Researcher: The target is PanM from Motilimonas, the activator of aspartate 1-decarboxylase autocleavage. Its site is an arginine-rich surface, mostly loops and strands, and the binder is a 72-residue minibinder.

Target sequence: MRLSCFQANQIEPQLLIDLTKIYNISLVQAQDLVEDANQALFVAMFNDRHIAACKIKKSGATAQLVDFTVRDLTRRRGVGKFLLSQLEQTLAAEGIRQVELTDPNQASIAAFAAAMGYTFDQHVWTKAL

Starting binder: HMTEKEKILLDILEKAINFEGFVGSKDLKEELFSALLDVNSEYARQYLDAEDDEEEMKDAIESIYEEFKASQ

Folding the sequences together gives this model.
Amino acid sequence: MRLSCFQANQIEPQLLIDLTKIYNISLVQAQDLVEDANQALFVAMFNDRHIAACKIKKSGATAQLVDFTVRDLTRRRGVGKFLLSQLEQTLAAEGIRQVELTDPNQASIAAFAAAMGYTFDQHVWTKAL
Amino acid sequence: HMTEKEKILLDILEKAINFEGFVGSKDLKEELFSALLDVNSEYARQYLDAEDDEEEMKDAIESIYEEFKASQ
């Protein structure tokens, strides 16, 4: 599967369509994600479609990953692993030293987070970069 | 002569055509996407574009099936 991953710097028409499928999000909400210096939006693309996304909230040297989501049909192809690995590399290059992976249903992400080198602290999965 | 991946795709497309419950199954829908991707990324994109609507997905599956059969 040929994937690319990048930080979105603007909300293009196809990105908005795909974000509606991923997050059910308005244009204004999407623009806030890319325009705020303490926030970021990372996406994974396949063949001109955005198939996974993650919202990022930055505070000092810590980044909180929020709403890490892969489109249902694409979950068998390692999209989540690719997206997470790529955003970690980008965040480390920006000086982020610790990542917190959050999910409202922590059981659903446990095997994935552990496989990606995260350690569970009572309420959140964390990894040093 | 069909490749192994084409045989797998044909098998799951025939299941999708003949089983009314196919589009209600998360596992079967994911399996079809993976099989489409292994054979033709444009089939996979057509199918992905129909992700949110079961009737649109059935139409896409039928269209892909007819096109794939014709290509064999």

Modeller: All structures and effects on binding here are computed from a model's assessment of the interface, not measured. Each variant is built on the best design so far, the incumbent, and compared with it.

Researcher: Binder Leu48, in helix 3, rests against target Arg49, Arg71 and Leu73. Does L48K make a better binder?

Modeller: No, a worse one is predicted. The variant cannot be placed reliably, but lysine would presumably bring an unwelcome positive charge between two arginines.

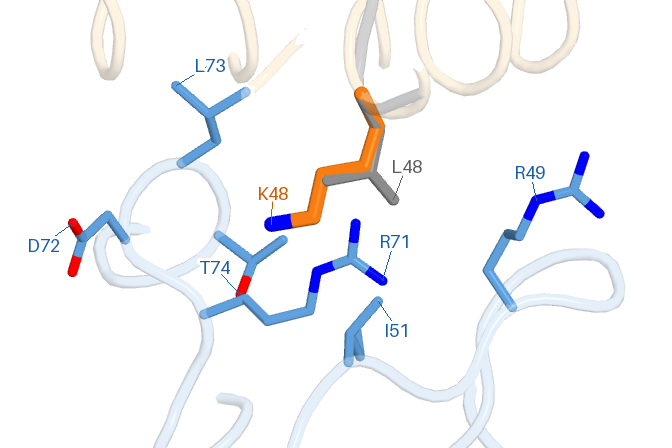
L48K overlaid on the earlier pose, with the old side chain gray, the new one orange, and target residues including Arg49, Arg71 and Leu73 blue. Each close-up shows one of several predicted models, with close polar atoms joined by dashes; the text goes by what most predictions agree on, which may be fewer bonds.

Researcher: Binder Arg45, also in helix 3, touches target Arg49 despite their like charges. Which way does R45D move binding?

Modeller: Downward, by prediction. Its pose is uncertain, so contacts cannot say why. Aspartate may be too short, or be repelled by target Asp48.

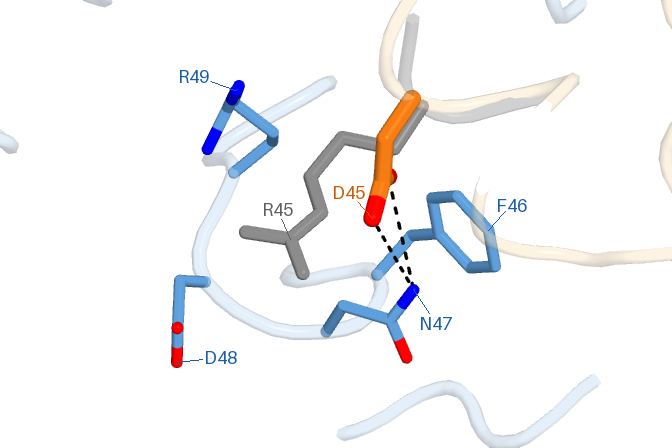
R45D beside target Asn47, Asp48 and Arg49.

Researcher: In binder helix 2, Glu30 lies against target Leu73 and Arg76, forming a salt bridge with the latter. Would E30I compromise the hold?

Modeller: Unlikely; the modelled hold tightens greatly, and this becomes the incumbent. Ile30 contacts target Leu73, Arg75 and Arg76, while binder Phe33 reaches target Phe46 and binder Glu42 hydrogen-bonds to target Asn47. Covering leucine and the arginines' nonpolar stems seems worth more than the salt bridge.

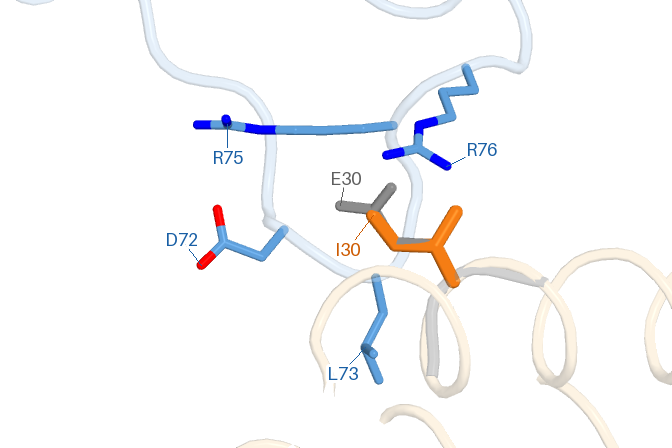
E30I with target Leu73, Arg75 and Arg76.

Researcher: Binder Leu48 still meets target Arg49, Arg71 and Leu73. Where does L48F stand against the incumbent?

Modeller: Far behind in predicted binding. The ring adds target Ile51 and Thr74, but binder Ser41 and Glu42 lose hydrogen bonds to target Asn47, and binder Ala44 leaves target Phe46. The extra bulk may lever helix 3 out of place.

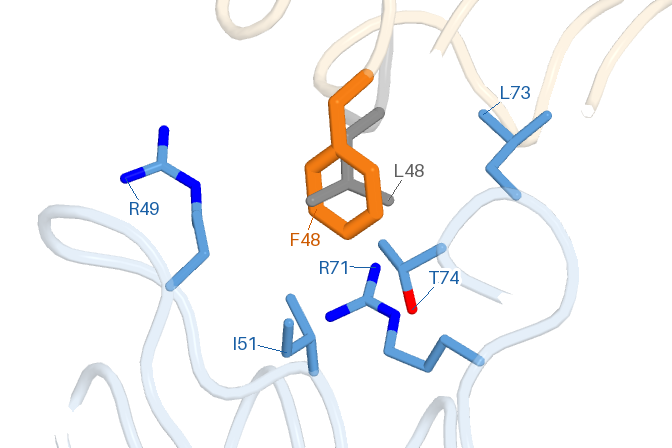
L48F among target Arg49, Ile51, Arg71, Leu73 and Thr74.

Researcher: Binder Ala44, in helix 3, sits against target Phe46. Would you expect A44L to destabilise the complex?

Modeller: Yes, severely, according to the prediction. No dependable pose emerges, though leucine plausibly needs more room than this close approach allows.

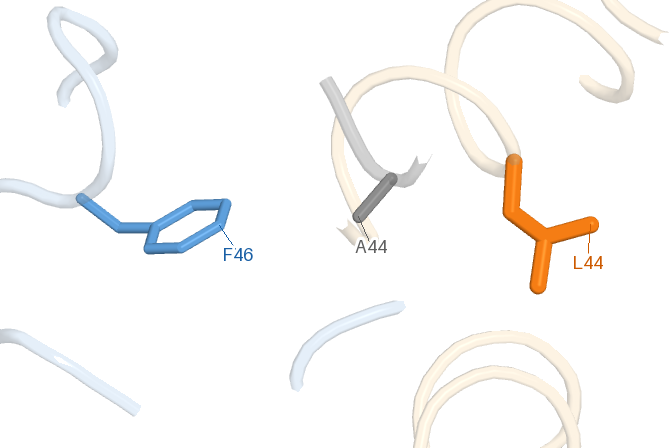
A44L superimposed on the earlier pose, beside target Phe46.

Researcher: Binder Ser41, in helix 3, touches target Phe46, and its backbone hydrogen-bonds to target Asn47. Does S41D improve the binder?

Modeller: Yes, predicted binding improves, and S41D joins E30I in the incumbent. Aspartate makes the same contacts, so they don't explain the gain. Its charge may suit the largely positive site.

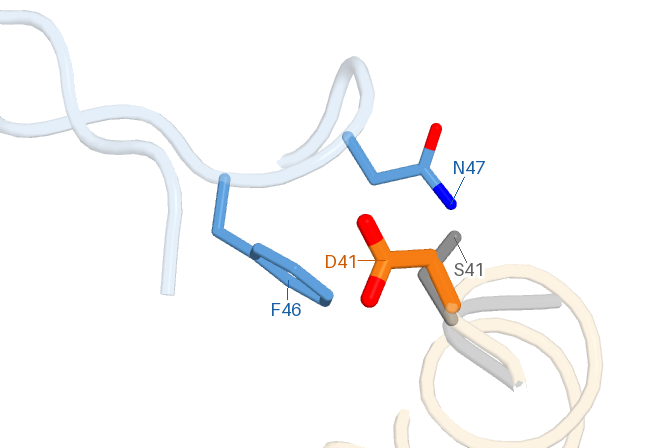
S41D next to target Phe46 and Asn47.

Researcher: Binder Lys26, in helix 2, lies near the like charge of target Arg75. In which direction does K26M shift binding?

Modeller: Downward: computed binding deteriorates. Methionine touches target Asp72, but binder Phe33 loses target Phe46, and binder Asp41 and Glu42 lose their hydrogen bonds to target Asn47. Those losses may outweigh any relief from repulsion.

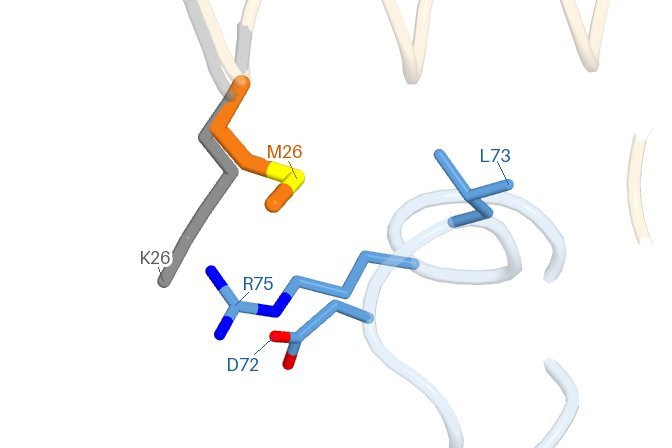
K26M near target Asp72, Leu73 and Arg75.

Researcher: Binder Asp38, in helix 2, now only grazes target Arg77. Would D38T loosen the hold?

Modeller: Yes, a large loss is expected. Threonine finds no lasting partner, and binder Glu42 loses its bond to target Asn47. Aspartate's attraction to the arginine may count even without close contact.

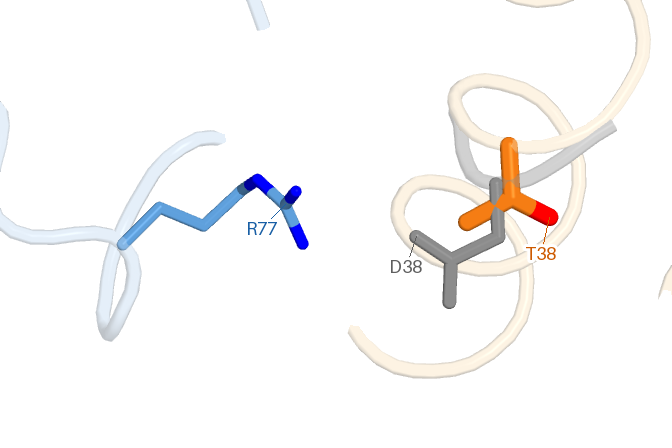
D38T with target Arg77.

Researcher: Binder Met57, in helix 4, just brushes target Leu73. Where does M57N rank?

Modeller: Far behind the incumbent, as modelled. Asparagine makes no persistent target contact, and binder Glu42 again lets go of target Asn47. That hardly explains so large a drop; methionine may support the binder's own fold.

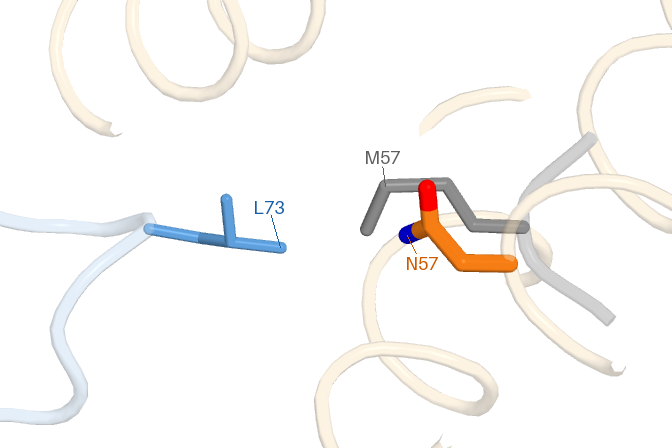
M57N with target Leu73.

Researcher: L48F comes up again, now alongside Asp41, replacing the binder leucine that contacts target Arg49, Arg71 and Leu73. Would it destabilise this complex?

Modeller: Yes, the prediction is again much worse, this time without a trustworthy pose. That fits the idea that the ring is too bulky here.

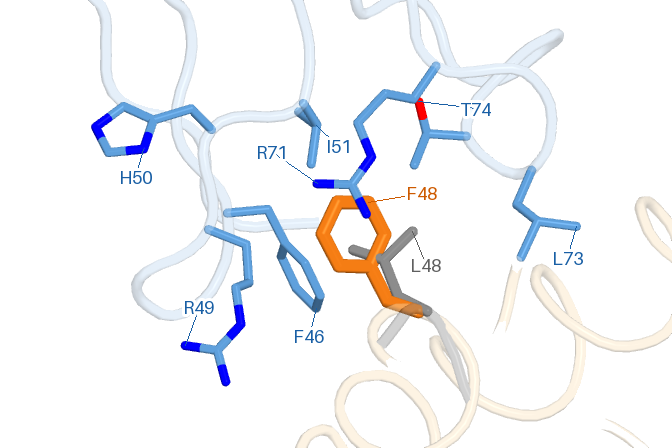
L48F laid onto the earlier pose, among target Arg49, Ile51, Arg71 and Leu73.

Researcher: Glu51, in a binder loop, forms a salt bridge with target Arg71, hydrogen-bonds to the backbone of target Asp72 and touches target Leu73. Does E51W make a better binder?

Modeller: No, a far worse one in the prediction. Its placement is unresolved, but tryptophan cannot form the salt bridge, which is a likely cost.

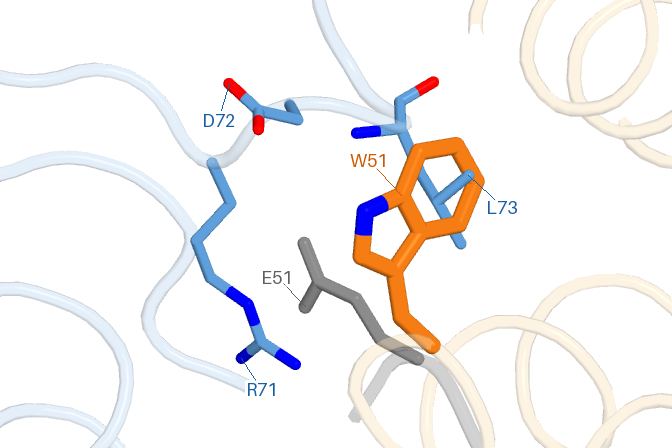
E51W overlaid on the earlier pose, by target Arg71, Asp72 and Leu73.

Researcher: Binder Leu37, in helix 2, contacts target Met1, Phe46 and Arg77. Which way does binding go with L37A?

Modeller: Upward in the model, so L37A is carried forward too. Alanine keeps only target Met1, but the backbone of binder Ser34 gains a hydrogen bond to target Arg77, and binder Asp41 settles against target Asn47. A smaller side chain may let its neighbours seat better, although binder Glu51 loses its bond to target Asp72.

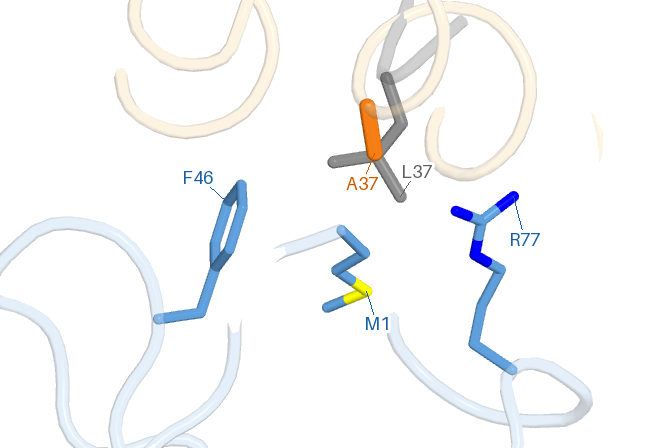
L37A with target Met1, Phe46 and Arg77.

Researcher: Binder loop residue Asp52 forms a salt bridge with target Lys21. Would D52Y compromise the hold?

Modeller: Yes, the predicted hold weakens sharply. Tyrosine touches the lysine without pairing with its charge, and binder Arg45 loses its bonds to target Asn47 and Asp48. The salt bridge may help keep the adjoining helix aligned.

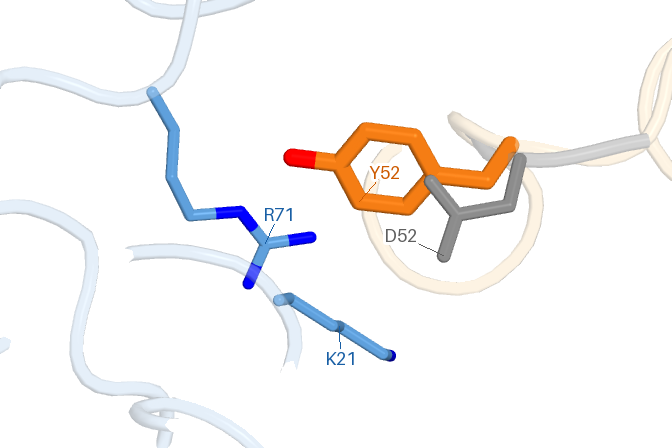
D52Y near target Lys21 and Arg71.

Researcher: In the incumbent, binder Arg45 touches target Asn47 and Arg49, hydrogen-bonds to the former's backbone and pairs with target Asp48. Where does R45N stand?

Modeller: Behind, in computed binding. Asparagine still touches target Arg49 but offers target Asp48 only a hydrogen bond. Despite some new contacts elsewhere, binder Asp41 and Glu42 lose their bonds to target Asn47. Arginine's reach and charge probably suit this target loop better.

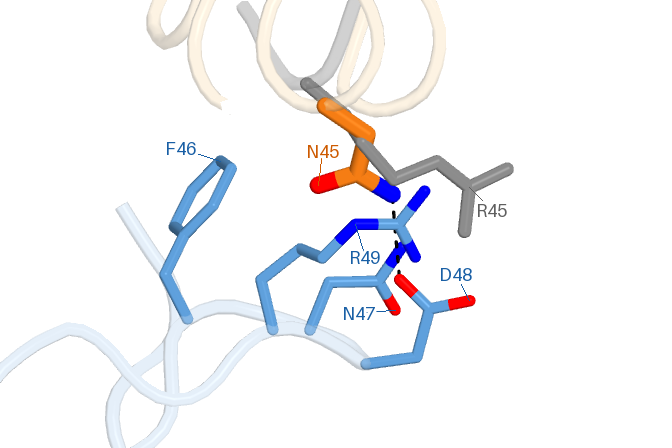
R45N beside target Asn47, Asp48 and Arg49.

Researcher: Binder Leu48 now nestles against target Arg49, Arg71, Leu73 and Thr74. Would you expect L48G to destabilise the complex?

Modeller: Yes, strong destabilisation is predicted. The binder adopts a different pose, with the glycine backbone hydrogen-bonding to target Arg77. Removing the side chain probably takes away an anchor and may loosen the helix.

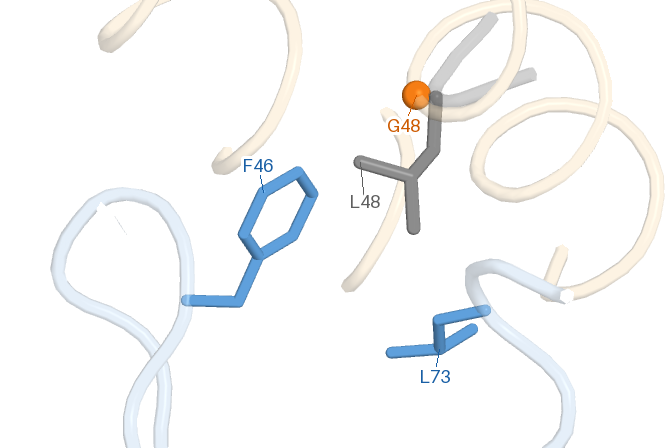
L48G with the old binder laid onto the new pose, showing target Phe46 and Leu73.

Researcher: Binder Glu51 retains its salt bridge to target Arg71 and its contact with target Leu73. Does E51L improve the binder?

Modeller: No, it is predicted to be far worse. Leucine keeps the nonpolar contact but loses the bridge, and binder Leu48 shifts its packing from target Arg71 and Leu73 to Phe46. As with tryptophan, the missing charge seems to matter.

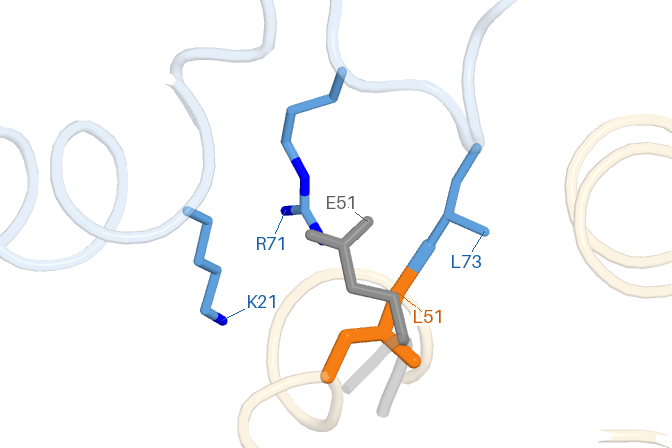
E51L with target Lys21, Arg71 and Leu73.

Researcher: Which design is best overall?

Modeller: The one carrying E30I, L37A and S41D. Its interface is modelled with confidence, and its predicted binding is far better than the starting binder's.

Final binder: HMTEKEKILLDILEKAINFEGFVGSKDLKIELFSALADVNDEYARQYLDAEDDEEEMKDAIESIYEEFKASQ

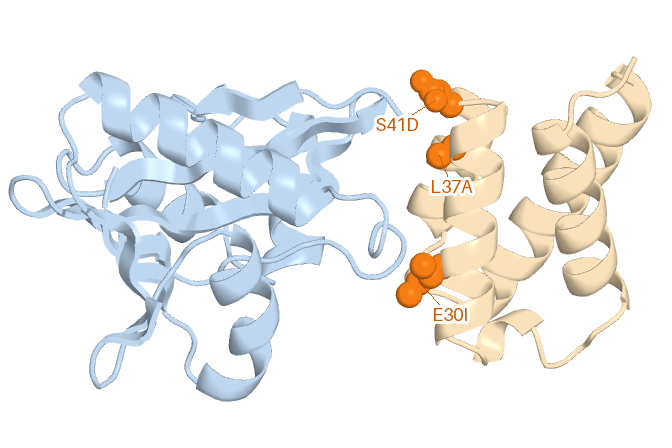
The final complex, with the target pale blue, the binder pale orange and the side chains from E30I, L37A and S41D as orange spheres.

Researcher: What does this target want from a binder?

Modeller: The predictions favor a closely fitted nonpolar centre on binder helices 2 and 3. Ile30, Phe33, Tyr47 and Leu48 gather around target Leu73, though no mutation tests the two aromatics. Size matters: binder position 48 prefers leucine to anything charged, bulkier or smaller that is tried, and positions 37 and 44 prefer alanine to leucine.

Around that centre, they favor complementary charges: binder Asp38 with target Arg77, binder Glu51 with target Arg71, binder Asp52 with target Lys21, and binder Arg45 with target Asp48. Aspartate suits binder position 41, and the hydrogen bonds to target Asn47 look worth preserving, since many poorer variants lose at least one.

They argue against trading those salt bridges for hydrophobic bulk, or assuming that a marginal contact makes a residue such as binder Met57 dispensable. Nor is a nearby like charge sufficient reason for a mutation: binder Lys26 and Arg45 both outrank their replacements.